# Swapping residues in an antibody Fv against an Arsenophonus chaperone

The target is a bacterial secretion system chaperone protein (Type_III_yscG) from Arsenophonus.

Target sequence: MMAMQIEKLLIELAIIAVEKAYLTEANDIYCWLKQLDKKYLESALLIKILIFLRQEQYQTILELAQHHQQLNLMPFFILSAHQLGLAKQESDFFTKLTINKNEHADLINLTTSLIEITQNN

Starting heavy chain (HC) and light chain (LC), each numbered sequentially: VH: EVQLQQSGAELVKPGASVKISCKASGYTSTKYLMNWVKQSRGKSLEWIGYIYVGSDETNYNQRFKGKATLTVDKSSSTAYIQLNSLTSEDSAVYYCARSLSPPLLQMNYWGQGTSVTVSS VL: DIVMTQTTSSLSASLGDRVTISCRASQDISNFLNWYQQKPDGTVKLLLYYATILRSGVPSRFSGSGSGTDYSLTISNLEPEDIATYYCQQWRSSPLTFGGGTKLEIK

Here is the predicted structure of the unmutated complex.
């Protein structure tokens, strides 16, 4: 229980670090979580994706999709494909979110919100 | 802000053709689809088709193949619909509407509509 | 083609009322359904997508429900600007099809 609180705190700190542009520190937390236990892989990938988003490295995010297809990552893969104008990839990723419709509505909403936030950039 | 500005109303004779424009601003048009929708007086909305602005790929409602042709000019962010061999059945308001890629074909921004009247 | 049916073509209600507009698909559309508002001047706006997701900037008095073939749009606390025609639209399969519309009038 106490050990779980430490990893959760590190994830929260990494998110704050990305927000404040402390990207080296966020990457250090990513590296540590990745090496700890497989159960933190998705959280570590989210941290890395947030770093790449801050840097507008959309192609790099899509390269992660070649090996990682977790549903919680799909909003960021869709956003990245959208930003690069890759309509087929964007459509393929969206299709995965619509398969189990009621359980994925929050991810669909997140995805469309991310696209709207960035549409004028 | 996102805006879709359509060309003005058209009064045309049967057998003629008309081309309606839809100029997009406030976003990168090559990342989205442009849909066209027909609304006849006193009737519901009919989907005509869409065009991928970035690739020129089109998807038509079968009922409008041969009647409507969708094109884009990427450099001006302008989409077009051309309606051929007009009859009184083609008298309607025509809308352009932006959407995301399939399967999320939500038309989240609409033009103001262009009235086409076909009369002899 | 998937036929979308809005049985009620016109609806009258008072300000402050709760109104429900129904939409039925001829086959399962699995929440691939949008709701649009068309004002009397012809202006069209997306209200909800994926049956239940409220578009950013749309008032929370609008809500969507349903599944399978049967869907509803609910407007609580009706306001004067809600005078419009409301259309459902499926995107489960091509061609995209709209319901016949429900015109909402204030008494």
């Amino acid at each position: 229980m106490m050990a779980m609180q430490i990893e959760k705190l590190l994830i929260e700190l990494a998110i704050i670090a990305v927000e404040k542009a402390y990207l080296t520190e966020a990457n250090d937390i990513y590296c540590w979580l990745k090496q700890l236990d497989k159960k933190y892989l998705e959280s570590a990938l989210l941290i890395k994706i947030l770093i790449f988003l801050r840097q507008e490295q959309y192609q790099t995010i899509l390269e992660l999709a070649q090996h990682h297809q977790q549903l919680n990552l799909m909003p960021f893969f869709i956003l990245s494909a959208h930003q690069l104008g890759l309509a087929k990839q964007e459509s393929d990723f969206f299709t995965k979110l619509t398969i189990n419709k009621n359980e994925h509505a929050d991810l669909i909403n997140l995805t469309t919100s991310l696209i709207e936030i960035t549409q004028n950039n | 802000e996102v805006q879709l500005q359509q060309s003005g109303a058209e009064l045309v004779k049967p057998g003629a053709s008309v081309k309606i424009s839809c100029k997009a601003s406030g976003y990168t048009s090559t990342k989205y689809l442009m849909n066209w929708v027909k609304q006849s007086r006193g009737k519901s909305l009919e989907w005509i088709g869409y065009i991928y602005v970035g690739s020129d790929e089109t998807n038509y409602n079968q009922r409008f193949k041969g009647k409507a042709t969708l094109t884009v000019d990427k450099s001006s962010s302008t989409a077009y619909i051309q309606l051929n061999s007009l009859t009184s059945e083609d008298s309607a308001v025509y809308y352009c509407a932006r959407s995301l890629s399939p399967p999320l074909l939500q038309m989240n921004y609409w033009g103001q509509g262009t009235s086409v009247t076909v009369s002899s | 083609d998937i036929v979308m049916t809005q049985t009620t073509s016109s609806l009258s209600a008072s300000l402050g009322d709760r109104v429900t507009i129904s939409c039925r698909a001829s086959q399962d559309i699995s929440n691939f359904l949008n709701w649009y508002q068309q004002k009397p001047d012809g202006t069209v706006k997306l209200l909800l997508y994926y049956a239940t997701i409220l578009r950013s900037g749309v008032p929370s008095r609008f809500s969507g429900s349903g599944s399978g073939t049967d869907y509803s749009l609910t407007i609580s606390n009706l306001e004067p600007e809600d005078i419009a025609t409301y259309y459902c639209q499926q995107w489960r399969s091509s061609p995209l099809t709209f319901g016949g519309g429900t015109k909402l009038e204030i008494k």

All structures and binding outcomes here are computed, not measured.

## Mutant 1

The swaps are LC F32→H in CDR-L1 and LC A51→T in CDR-L2. The phenylalanine rests against target T98, while the alanine has no lasting contact.

Applied to the starting design, the pair is predicted to favor binding, and this mutant becomes the parent. The histidine only grazes target T98 and the threonine finds no steady partner, so the contacts do not explain the gain.

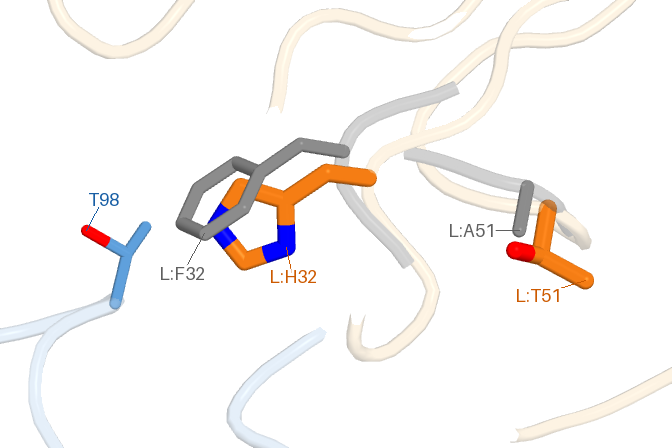
LC F32→H and LC A51→T with target T98, showing old side chains in gray, new ones in orange and the target in blue. Here and below, any dashes link polar atoms that lie close in one sampled model; only those that persist from model to model count as bonds in the text.

## Mutant 2

HC Y52→M replaces a CDR-H2 ring lying against target A87. HC S101→E replaces a CDR-H3 serine that brushes target A87, E90 and S91.

Put simply, the binder is expected to stick far less tightly, and the parent stays. No reliable binding pose emerges. A glutamate beside target E90 may be repelled, though losing the ring could also matter.

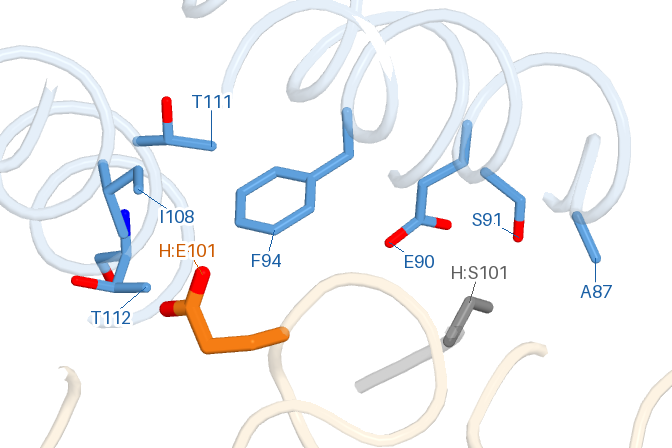
HC S101→E laid onto the parent's pose, with target residues including A87, E90 and S91.

## Mutant 3

HC Y27→W in CDR-H1 comes with HC P102→S in CDR-H3. The tyrosine skims target Q119, and the proline's backbone hydrogen-bonds to target S91.

The pair is worth a look because it severely impairs predicted binding, and neither swap is kept. The antibody cannot be placed with confidence. Serine could make the same backbone bond, so lost loop rigidity is one possible cause, and tryptophan's bulk another.

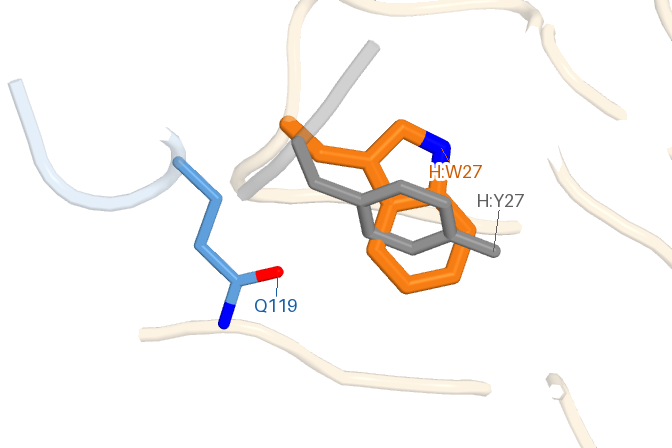
HC Y27→W laid onto the parent's pose, with target Q119.

## Mutant 4

HC Y27→N and HC Y52→Q trade two rings for amides. The first ring lightly touches target Q119, and the second covers target A87.

This mutant's computed affinity falls sharply, so the parent stands. Its pose is uncertain. Glutamine may cover the alanine's methyl group less well than a flat ring does, but the two swaps cannot be separated.

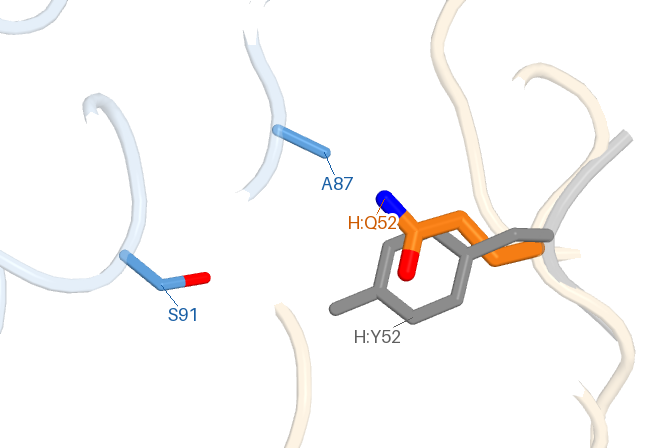
HC Y52→Q laid onto the parent's pose, with target A87 and S91.

## Mutant 5

HC P103→E changes a CDR-H3 proline nestled against target F94, T95 and T98. LC I53→L reshapes a CDR-L2 side chain touching target A105, I108 and N109.

Applied to the parent, these swaps strongly disfavor modelled binding and are dropped. There is no trustworthy pose to inspect. A charge probably suits the surface around target F94 poorly, and removing proline may loosen the loop.

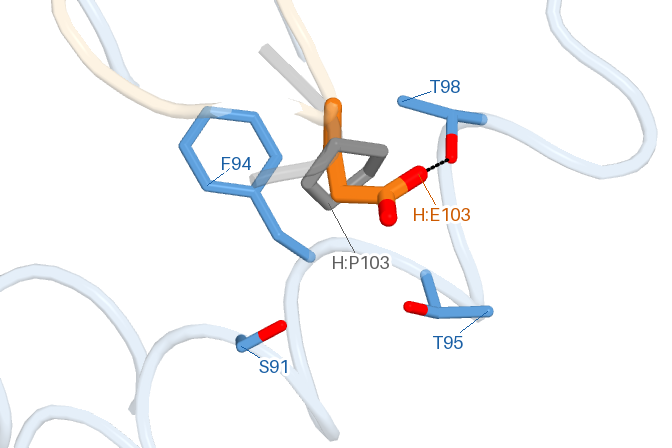
HC P103→E with target S91, F94, T95 and T98.

## Mutant 6

HC Y27→W, beside target Q119, now accompanies HC L104→Y. This CDR-H3 leucine sits against target F94 and I108.

In short, the binder is predicted to hold much less tightly, and the parent remains. The tryptophan meets target Q119 and N120. The tyrosine hydrogen-bonds to target E90 and touches F94, T111, T112 and I115. The pose shifts, adding bonds to target Q119 and N120 but breaking those to H82 and Q83. The larger rings may push the antibody into a poorer fit despite their new contacts.

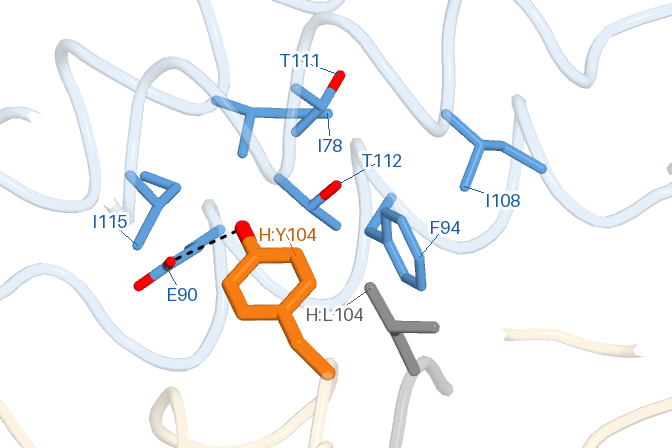
HC L104→Y with target residues including E90, F94, I108 and I115.

## Mutant 7

HC K31→Y and HC Y32→L alter neighbors in CDR-H1. Both old residues lean on target H82. The lysine also hydrogen-bonds to target Q83, and the tyrosine to target H82 and Q119.

This pair deserves attention because it greatly impairs computed binding, and it is set aside. No convincing pose is found. Leucine's side chain cannot hydrogen-bond, and a stiff ring may fit poorly where flexible lysine lay.

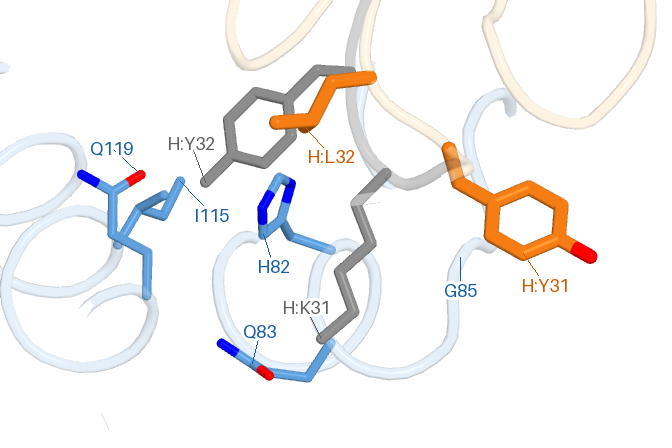
HC K31→Y and HC Y32→L laid onto the parent's pose, with target residues including H82, Q83 and Q119.

## Mutant 8

HC L100→I and HC P103→L both lie in CDR-H3. The leucine contacts target I115, and the proline target F94, T95 and T98.

The mutant's predicted affinity drops steeply, leaving the parent in place. Its placement is unresolved. Both new residues are nonpolar, which suggests that this loop needs a particular shape as well as hydrophobicity.

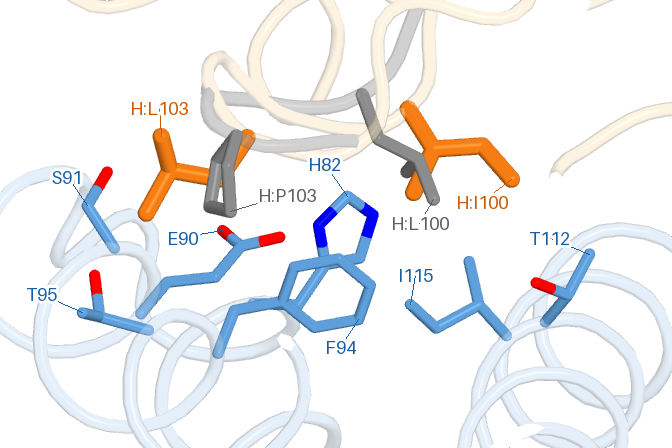
HC L100→I and HC P103→L with target residues including F94, T95 and I115.

## Mutant 9

HC Y27→R replaces the ring skimming target Q119. LC S30→N replaces a CDR-L1 serine with no steady contact.

Applied to the parent, the swaps are predicted to favor binding, and both carry forward. The arginine lies against target N121, and the asparagine hydrogen-bonds to the backbone of target T98. The pose shifts: HC K31 and L100 gain backbone bonds to target Q119, while bonds to target H82 and Q83 disappear. Longer polar side chains may help by reaching new partners, though neither swap can take sole credit.

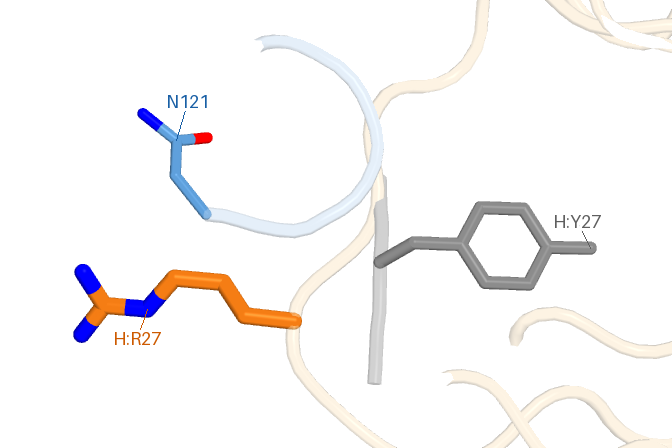
HC Y27→R with target N121, the old binder laid onto the new pose.

## Mutant 10

HC G54→L adds a side chain at a CDR-H2 position without a stable contact. LC H32→F restores the original ring where histidine now rests on target T98.

Put simply, the binder is expected to stick more tightly, and it becomes the parent. The leucine covers target G85, and the phenylalanine keeps the contact with target T98. Elsewhere, HC L100 gains target I115 and HC N108 bonds to target E116, while LC N30 loses its bond and two bonds to target Q119 go. Burying more nonpolar surface plausibly accounts for the gain.

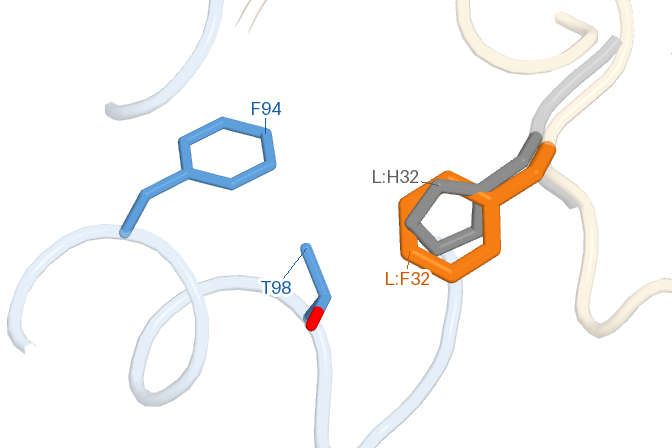
LC H32→F with target F94 and T98.

## Mutant 11

LC Y50→K and LC R55→Y both change CDR-L2. The old tyrosine spans target T98, K101, N102 and I108, with hydrogen bonds to K101 and N102. The arginine forms a salt bridge with target E116.

The pair is instructive because it badly weakens modelled binding, and it is discarded. The lysine retains only target T98, and LC N31 and T52 lose their bonds to target N102. The new tyrosine hydrogen-bonds to target E116 but cannot pair charges. Losing both a broad ring and a salt bridge is the likely cost.

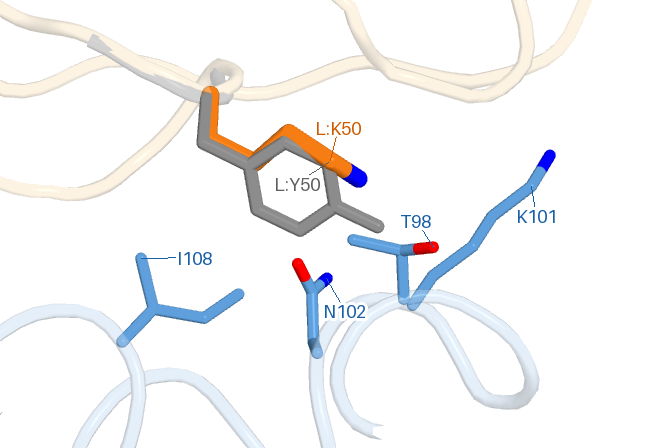
LC Y50→K with target T98, K101, N102 and I108.

## Mutant 12

HC Y109→N replaces a CDR-H3 ring grazing target E116 and N120. LC Y50→T shrinks the ring spanning target T98, K101, N102 and I108.

The mutant's computed affinity decreases, so the parent is retained. The asparagine has no steady partner, and the threonine just reaches target E103 and I108. HC L100 and N108 also lose contacts. Threonine is probably too small to cover this patch.

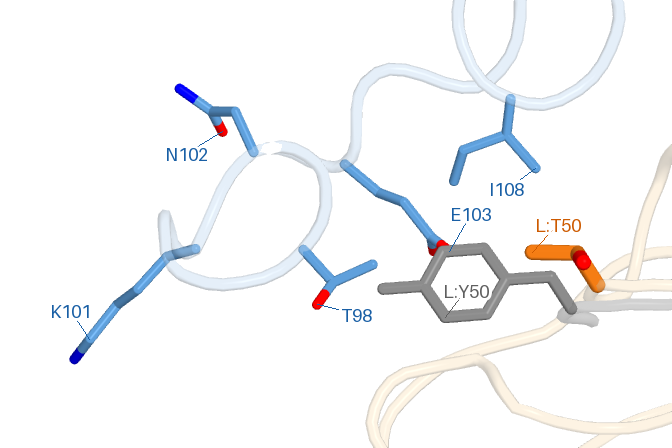
LC Y50→T with target T98, K101, N102, E103 and I108.

## Mutant 13

LC Y50→W enlarges that same ring. LC T52→I, also in CDR-L2, replaces a threonine hydrogen-bonded to target N102.

Applied to the parent, the pair is roughly binding-neutral in the prediction and is not adopted. Tryptophan keeps most of tyrosine's contacts and bonds to target N102 and the K101 backbone. Isoleucine rests on target N102 and A105. HC L100 and N108 lose the same contacts as in mutant 12, hinting that the aromatic ring helps make the difference.

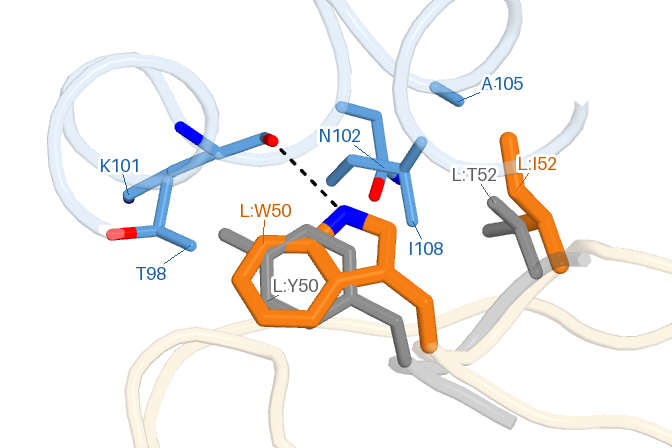
LC Y50→W and LC T52→I with target T98, K101, N102, A105 and I108.

## Mutant 14

HC R98→S and HC P103→K alter CDR-H3. The arginine brushes target Q119, and the proline now lies against target E90, S91 and F94.

Put simply, the binder is predicted to stick less tightly, and the parent stays. The serine makes no lasting contact, while the lysine keeps target S91 and F94. HC T28 gains bonds to target Q119 and N121, but HC R27, L54 and P102 lose packing. Every mutant replacing HC P103 fares worse, suggesting that its rigidity matters, although each carries a second swap.

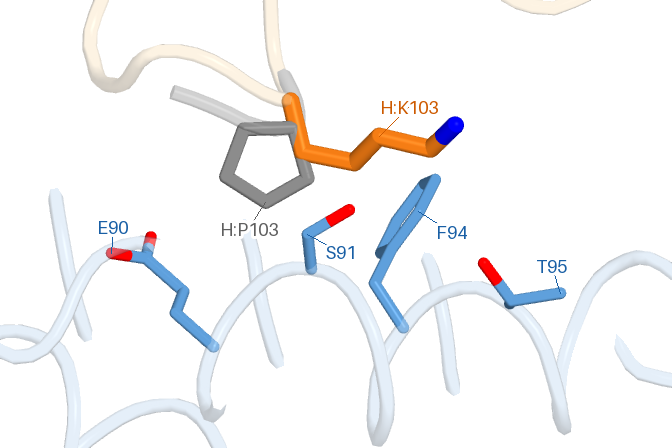
HC P103→K with target E90, S91, F94 and T95.

## What the target wants

The best design is mutant 10, predicted to bind far better than the start. It carries HC Y27→R, HC G54→L, LC S30→N and LC A51→T.

Final sequence: VH: EVQLQQSGAELVKPGASVKISCKASGRTSTKYLMNWVKQSRGKSLEWIGYIYVLSDETNYNQRFKGKATLTVDKSSSTAYIQLNSLTSEDSAVYYCARSLSPPLLQMNYWGQGTSVTVSS VL: DIVMTQTTSSLSASLGDRVTISCRASQDINNFLNWYQQKPDGTVKLLLYYTTILRSGVPSRFSGSGSGTDYSLTISNLEPEDIATYYCQQWRSSPLTFGGGTKLEIK

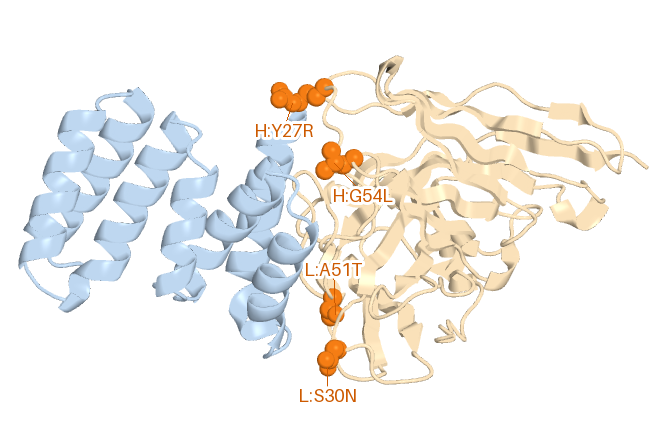
The final complex, with the target pale blue, the binder pale orange and side chains that differ from the start as orange spheres.

The predictions favor a CDR-H3 that keeps its prolines and leucines: HC P102 on target A87, HC P103 and L104 on target F94, and HC L100 on target T112, I115 and E116. They also favor a large aromatic at LC 50, over target T98, K101 and I108, and probably a ring at HC 52, over target A87.

Polar partners surround this core. LC N31 and T52 bond to target N102, LC Y49 to target N109 and T112, HC S101 to target E90, and HC K31 to the target Q83 backbone. LC R55 and HC N108 engage target E116. At the edges, predicted gains accompany arginine at HC 27 and leucine at HC 54.

Because the swaps come in pairs, single-position lessons remain inferences. The predictions argue against glutamate at HC 101 or 103, replacing either CDR-H3 proline, extra bulk at HC 104, changing HC K31 and Y32 together, and removing the ring at LC 50.